The target is an enoyl-CoA hydratase from a Halieaceae bacterium.

Target sequence: MAAALSWRLSCDFRLAREDIVLRIPAAAIGLCYPVEGIERITRRLGPSMARRLLVAAETFSAEQMLALGIVDAVYPTDSLHAAAQRYAESLIKLAPMAVTNMLEIIRQLEGGNLNREQADALAKACSDSADVQEGITAQREKRAPVFQNR

Starting minibinder: MFKERLRKFLKLLWSNASSIVSIRLDRRKGKFVAVAKPKDGEEKFEKFAKKVKELAKEFGAEPKIYRIDDFYVIEIWFDFR

Predicted structure:
Amino acid sequence: MAAALSWRLSCDFRLAREDIVLRIPAAAIGLCYPVEGIERITRRLGPSMARRLLVAAETFSAEQMLALGIVDAVYPTDSLHAAAQRYAESLIKLAPMAVTNMLEIIRQLEGGNLNREQADALAKACSDSADVQEGITAQREKRAPVFQNR
Amino acid sequence: MFKERLRKFLKLLWSNASSIVSIRLDRRKGKFVAVAKPKDGEEKFEKFAKKVKELAKEFGAEPKIYRIDDFYVIEIWFDFR
């Protein structure tokens, strides 16, 4: 259970059922959470939140996890599958290069290893793309854009 | 079409998620990652994993399936064309 939170925080989006509960019992059993996990949790959620999760072993409801940024959305139990499908389909409709390049830049920032020159090149590739022109044109024509990842 | 096959694949993945769906997109690796926790134990997970492998062949993809604690992780590498 404990390692799963660190791994999930390395993902881009987390959609949760409303009935989940999060607790990391490492300190309660005398265990130090793996250092790479402590680093990721602290970097992603901040040191105050990391102390509450890892040291104090506090328990969080789904609503608390949402308010604290541990998950990105919370759904009724029977709605999670449909919500996840709609969420993924909305991402698929967006410009693939823009979505992918922005997520890469965000991941570098979260890891504290932003390469500014590379990040600027990723952004420029989107500005120079045929897809951005299609996006602008489709908006003017009030129609859905057709992106081709180029 | 790639988008329609991806929609079918994602629908299969979510049908086995129990509490949290986690998504990662990585252009360099062409990776889409979904996490599932089988509700009814390992027998249903093995049937699910077989279906995932069969559907992934339609994409020319090879899933990586592994366990973290009591969660199962399925990593699929896609070409976002």

All structures and binding outcomes here are computational predictions, and none has been measured.

## Variant 1

Changing binder leucine 10 to valine, in the first helix, and aspartate 69 to tyrosine, in a loop, lowers predicted affinity. Neither this variant nor the starting design docks convincingly, so contacts cannot explain the difference.

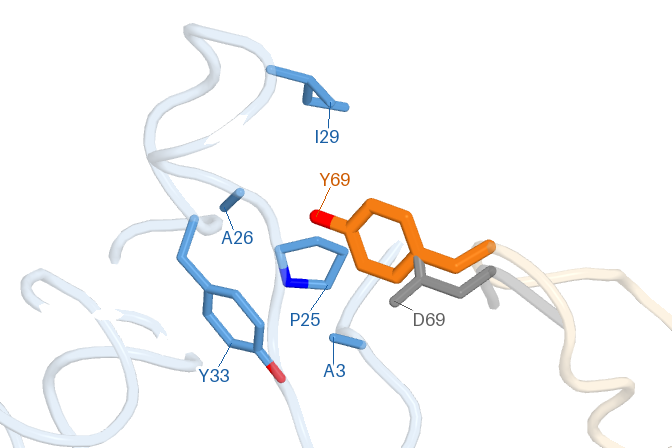
Aspartate 69 to tyrosine near target Pro25, Ile29 and Tyr33, with the old side chain gray, the new one orange and target residues blue. Here and below, any dashes link polar atoms that lie close in one sampled model; the text goes by what most predictions agree on, which may be fewer bonds.

## Variant 2

With isoleucine 23 to glutamate in the first strand and phenylalanine 80 to tyrosine in a loop, the design ranks lower. Both sites become more polar, and the binder's placement stays uncertain.

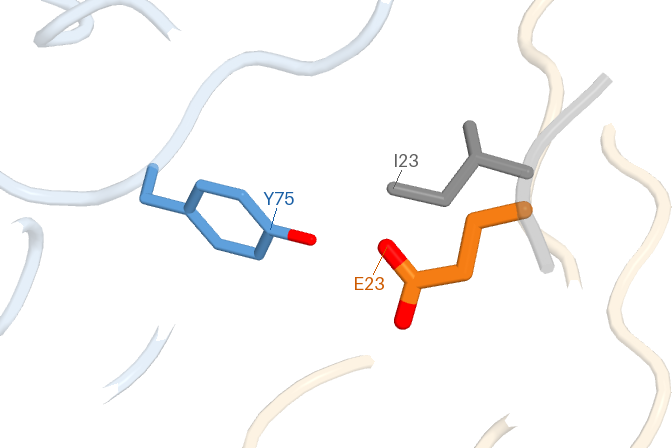
Isoleucine 23 to glutamate, with target Tyr75.

## Variant 3

Serine 22 to tryptophan plus leucine 25 to arginine has a negative predicted effect. The first strand gains bulk and positive charge, but no reliable interface emerges.

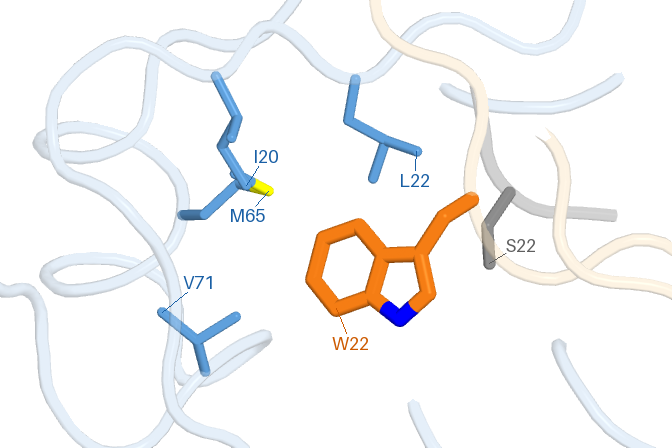
Serine 22 to tryptophan, with target Ile20, Leu22, Met65 and Val71.

## Variant 4

Isoleucine 20 to glutamate, paired with isoleucine 23 to lysine, scores below the start. Charges replace hydrophobic side chains on the first strand, again without a trustworthy complex.

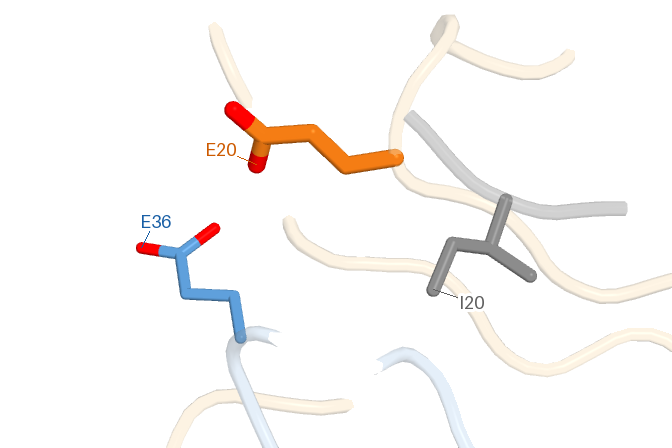
Isoleucine 20 to glutamate, with target Glu36.

## Variant 5

On changing isoleucine 23 to asparagine alone, predicted affinity falls. This suggests that even an uncharged polar group suits the position poorly, though there are no dependable contacts to check.

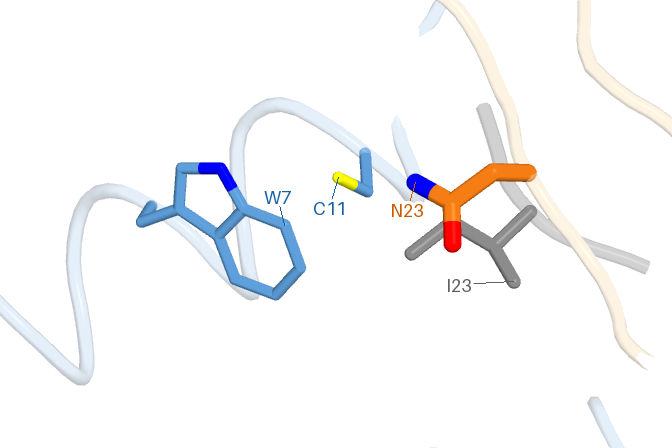
Isoleucine 23 to asparagine, with target Trp7 and Cys11.

## Variant 6

Arginine 24 to aspartate with phenylalanine 80 to leucine ranks lower. One reverses a strand charge and the other removes an aromatic ring, but the docking is too uncertain to show which matters.

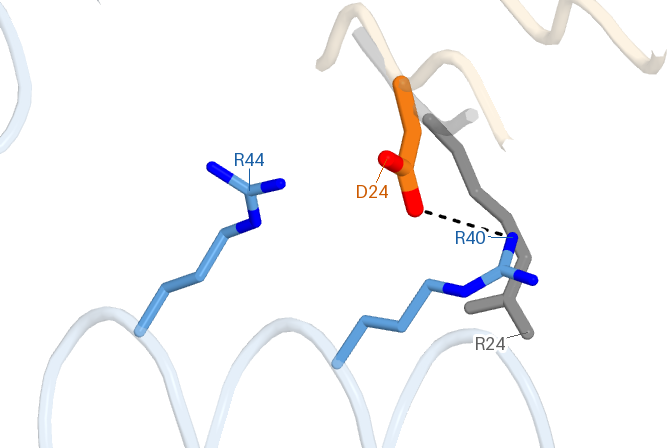
Arginine 24 to aspartate, with target Arg40 and Arg44.

## Variant 7

For isoleucine 23 to leucine and aspartate 69 to serine, the predicted effect is negative. Position 23 stays hydrophobic while the loop loses a charge. The binding mode is still unresolved, and the start remains the current lead.

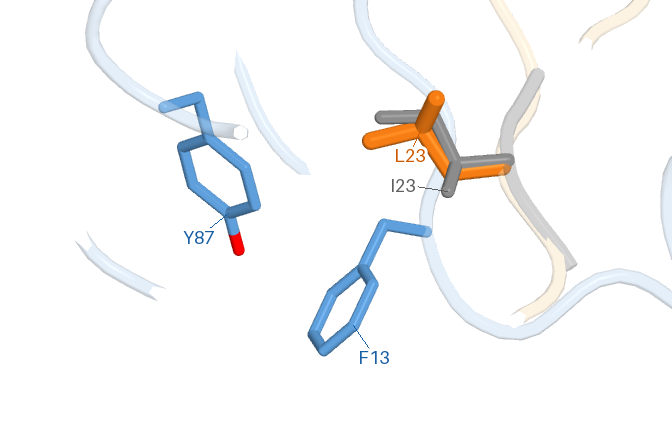
Isoleucine 23 to leucine, with target Phe13 and Tyr87.

## Variant 8

Leucine 6 to valine and lysine 11 to proline, both in the first helix, raise predicted affinity. A credible complex now appears, with binder Val6 resting against target Ile92 and binder Pro11 against target Gln85.

These smaller side chains may let the helix settle against the target's own helix, and proline could also bend the backbone. Their separate contributions are unknown. Both carry forward in the current lead.

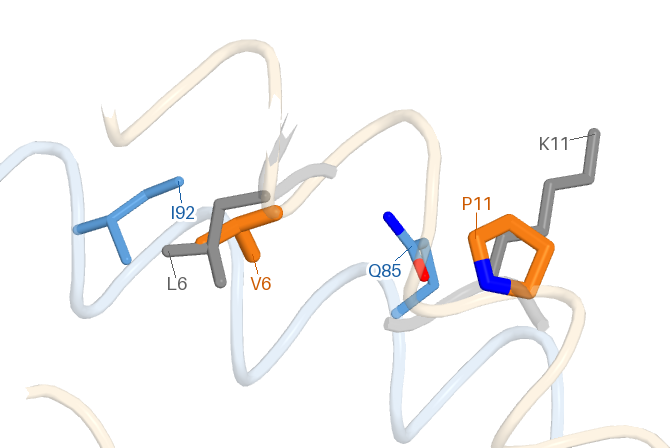
Leucine 6 to valine and lysine 11 to proline, with target Gln85 and Ile92.

## Variant 9

Serine 22 to aspartate with glutamate 75 to methionine scores far below the current lead. Before the change, binder Ser22 lies against target Cys11, and binder Glu75, on the fourth strand, hydrogen-bonds to target Trp7. Afterwards the docking is no longer reliable.

Methionine cannot reproduce a carboxylate's hydrogen bonding, and aspartate may be costly to bury beside Cys11. Either could account for the drop.

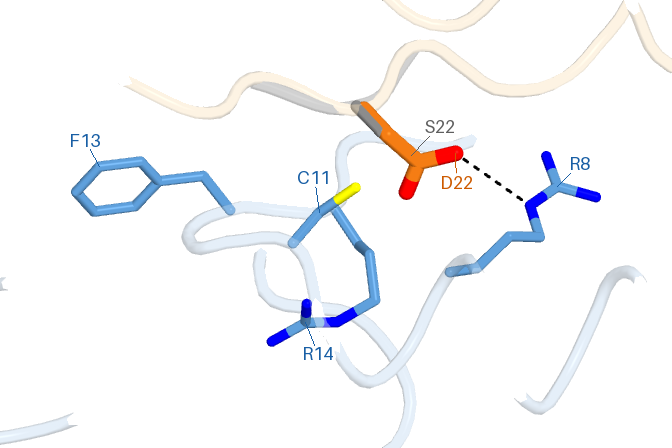
Serine 22 to aspartate, with target Arg8, Cys11, Phe13 and Arg14.

## Variant 10

Predicted affinity falls sharply with alanine 17 to glutamate and isoleucine 23 to threonine. In the current lead, the loop residue Ala17 only grazes target His81. Binder Ile23 is more involved, pairing its backbone with target Asp12 and Phe13 while its side chain meets Phe13 and Leu91.

The variant has no well-defined placement. A smaller, polar threonine plausibly fits that hydrophobic patch badly, although the glutamate may contribute.

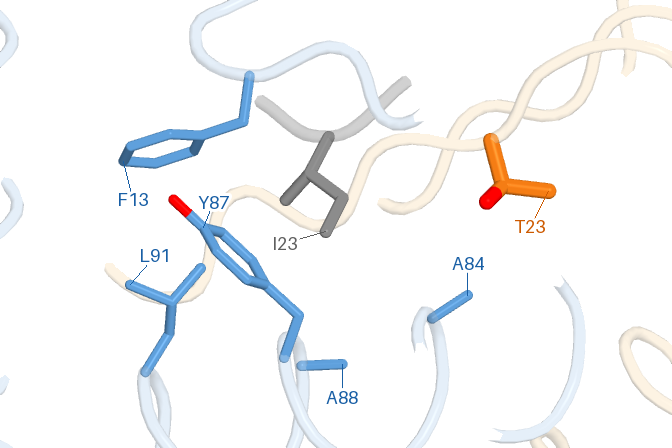
Isoleucine 23 to threonine, with target Phe13, Ala88 and Leu91.

## Variant 11

Arginine 24 to valine and arginine 27 to lysine together rank much lower. Binder Arg24 normally hydrogen-bonds to the backbone of target Ser10 and lies along Cys11, Asp12 and Arg107, despite sharing the last one's charge. Binder Arg27, in a loop, merely brushes the target.

The substitutions leave no dependable complex. Valine lacks arginine's reach and polar tip, making it the likelier cause, though it is not tested alone.

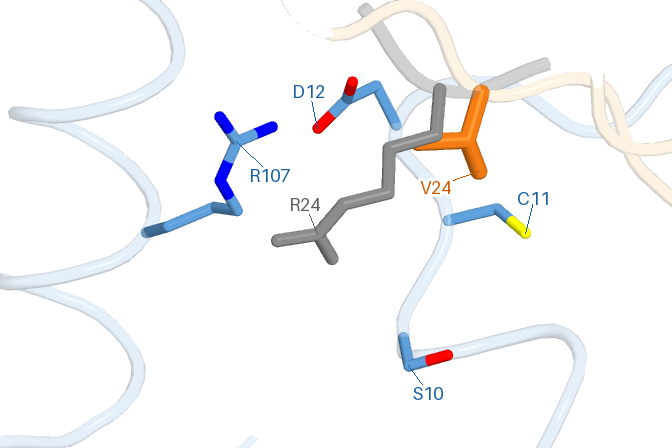
Arginine 24 to valine, with target Ser10, Cys11, Asp12 and Arg107.

## Variant 12

Serine 19 to alanine has a large positive predicted effect. This first-strand position makes the same backbone hydrogen bond with target Arg17 before and after, so its own contacts do not explain the gain.

The changes lie elsewhere. Binder Val6 gains a hydrogen bond from its backbone to target Gln85 and packs against Ala88, while binder Lys39 approaches the similarly charged target Arg17. Binder Arg7 loses its salt bridge with target Glu89, and binder Phe32 and Val33 leave target Ala88 and Trp7, respectively. Removing the hydroxyl may let the whole binder seat differently. Ala19 joins the current lead.

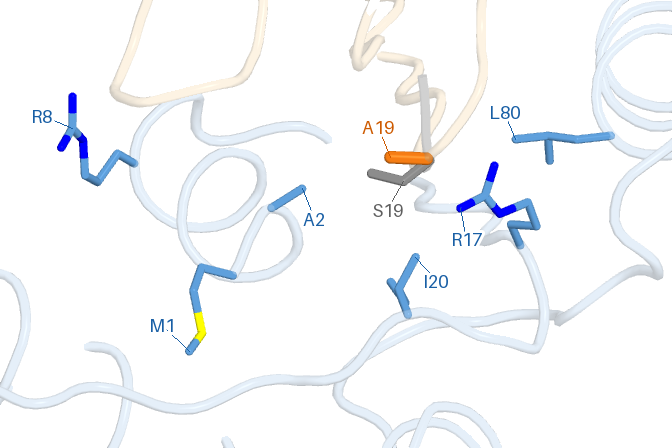
Serine 19 to alanine, with target Met1, Arg17, Ile20 and Leu80.

## Variant 13

With isoleucine 20 to leucine and serine 22 to glutamine, predicted affinity rises. Binder Ser22 hydrogen-bonds to target Ser6 and touches Cys11. The longer Gln22 keeps the Cys11 contact, hydrogen-bonds to the backbone of target Ser6 and Arg8, and lies against Arg8 and Arg14.

Binder Leu20 retains only target Ala16, giving up isoleucine's contacts with target Ala2, Ala3 and Ile20. Binder Lys39 also no longer sits near target Arg17. Glutamine's neutral, far-reaching amide is an attractive explanation, but the pair cannot be separated. Both enter the current lead.

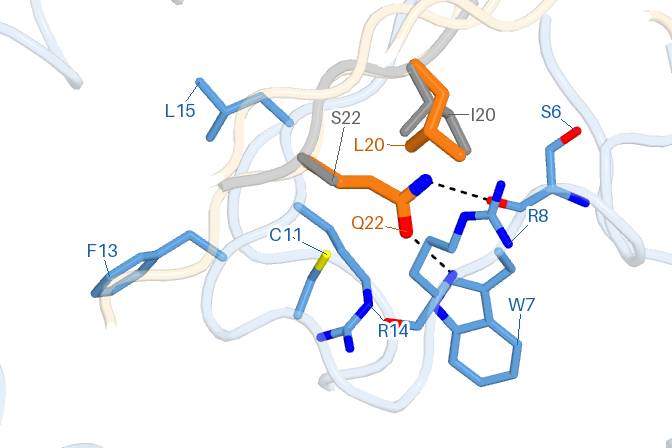
Isoleucine 20 to leucine and serine 22 to glutamine, with target Ser6, Arg8, Cys11 and Arg14.

## Variant 14

Isoleucine 23 to valine ranks below the current lead. Backbone pairing with target Asp12 and Phe13 survives, as does packing on Phe13, but the shorter side chain no longer reaches Ala88 or Leu91. Binder Ile68 and Phe71 also lose contact with target Leu5 and Ala2, respectively.

Valine is hydrophobic and branched like isoleucine, so the loss suggests that filling this space matters as well.

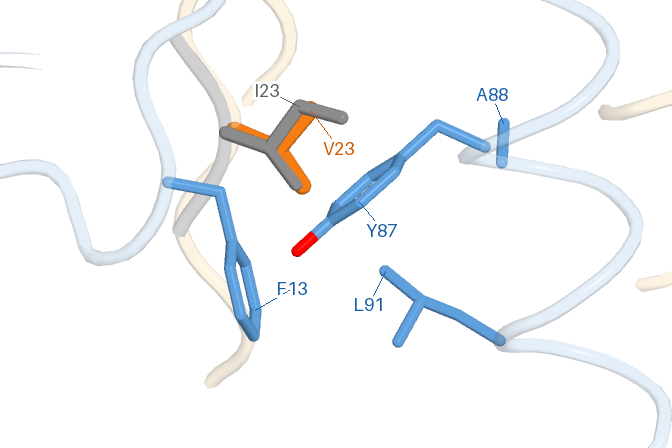
Isoleucine 23 to valine, with target Phe13, Tyr87, Ala88 and Leu91.

## Variant 15

The predicted effect of serine 18 to valine with lysine 51 to arginine is negative. Binder Ser18, in a loop, only skims target Arg17 and Leu80. The backbones of binder Val18 and Asn16 now hydrogen-bond to Arg17, and binder Leu20 reaches target Leu5. Position 51, in the second helix, makes no lasting contact in either form.

Meanwhile, target Gln85 loses its hydrogen bond with binder Val6 and its packing with binder Trp14, and binder Ile23 slips off target Leu91. These losses apparently outweigh the gains around the loop.

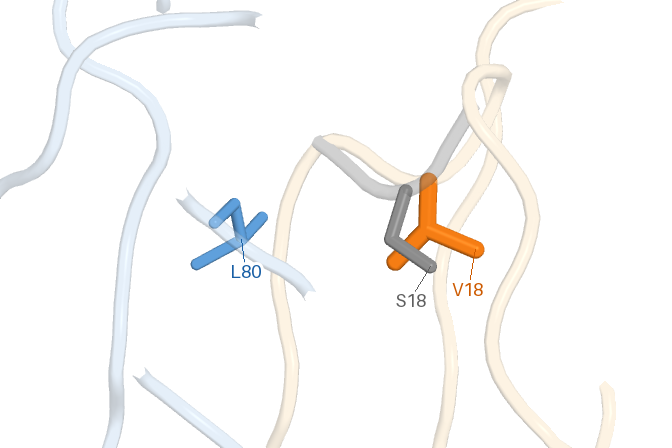
Serine 18 to valine, with target Leu80.

## Variant 16

Arginine 24 to lysine with lysine 39 to aspartate leaves predicted affinity essentially unchanged. Binder Lys24 keeps arginine's packing on target Cys11, Asp12 and Arg107, but not the hydrogen bond to Ser10. Binder Asp26 loses its salt bridge with target Arg107, and loop position 39 has no persistent contact either way.

A long, basic side chain may matter more at position 24 than that particular hydrogen bond. Neither substitution is kept.

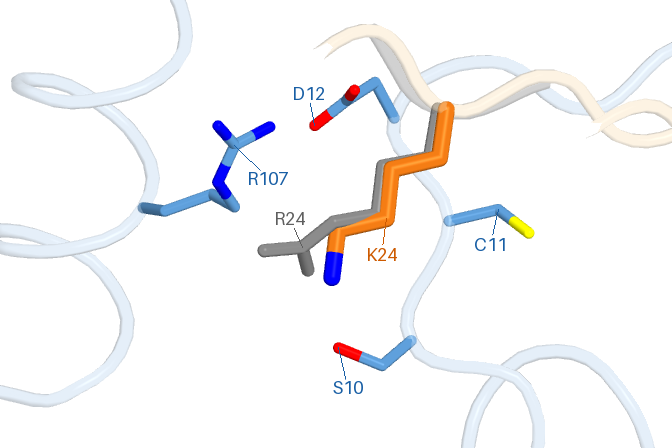
Arginine 24 to lysine, with target Ser10, Cys11, Asp12 and Arg107.

## What this target wants

The best design is variant 13, which ranks far above the start and has a confidently predicted interface. It carries Val6, Pro11, Ala19, Leu20 and Gln22.

Final sequence: MFKERVRKFLPLLWSNASALVQIRLDRRKGKFVAVAKPKDGEEKFEKFAKKVKELAKEFGAEPKIYRIDDFYVIEIWFDFR

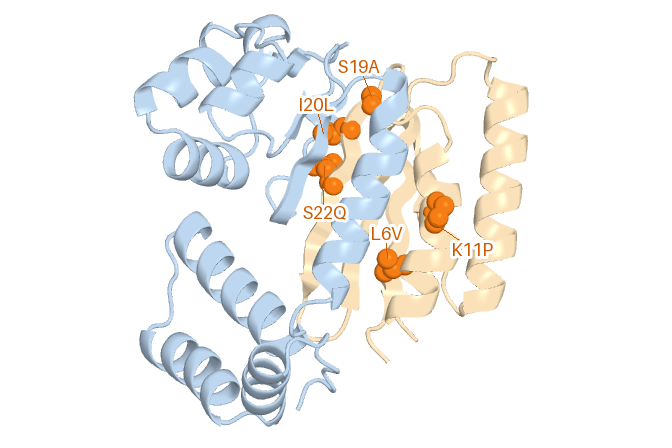
The final complex, with the target pale blue, the binder pale orange and side chains that differ from the start as orange spheres.

The predictions favor a binder whose first strand pairs with the target's strand, through the backbones of binder Ala19, Val21 and Ile23. Along it, they prefer alanine to serine at 19, and isoleucine at 23 to fill the patch formed by target Phe13, Ala88 and Leu91. Glutamine at 22, alongside Leu20, reaches the backbone of the target's neighboring helix and loop. Position 24 appears to need a long, basic side chain.

On the first helix, the models favor compact, nonpolar Val6 and Pro11 as a pair. With binder Trp14, they cover the target helix from His81 to Ile92. Binder Glu75 and Asp26 add salt bridges with target Arg8 and Arg107, respectively, although the latter seems dispensable.

The predictions argue against shortening position 23 or making it polar. With less certainty, because these come from paired substitutions, they also disfavor aspartate or tryptophan at 22, short side chains at 24, removing the carboxylate at 75, and loop changes that cost contact with target Gln85 and Leu91.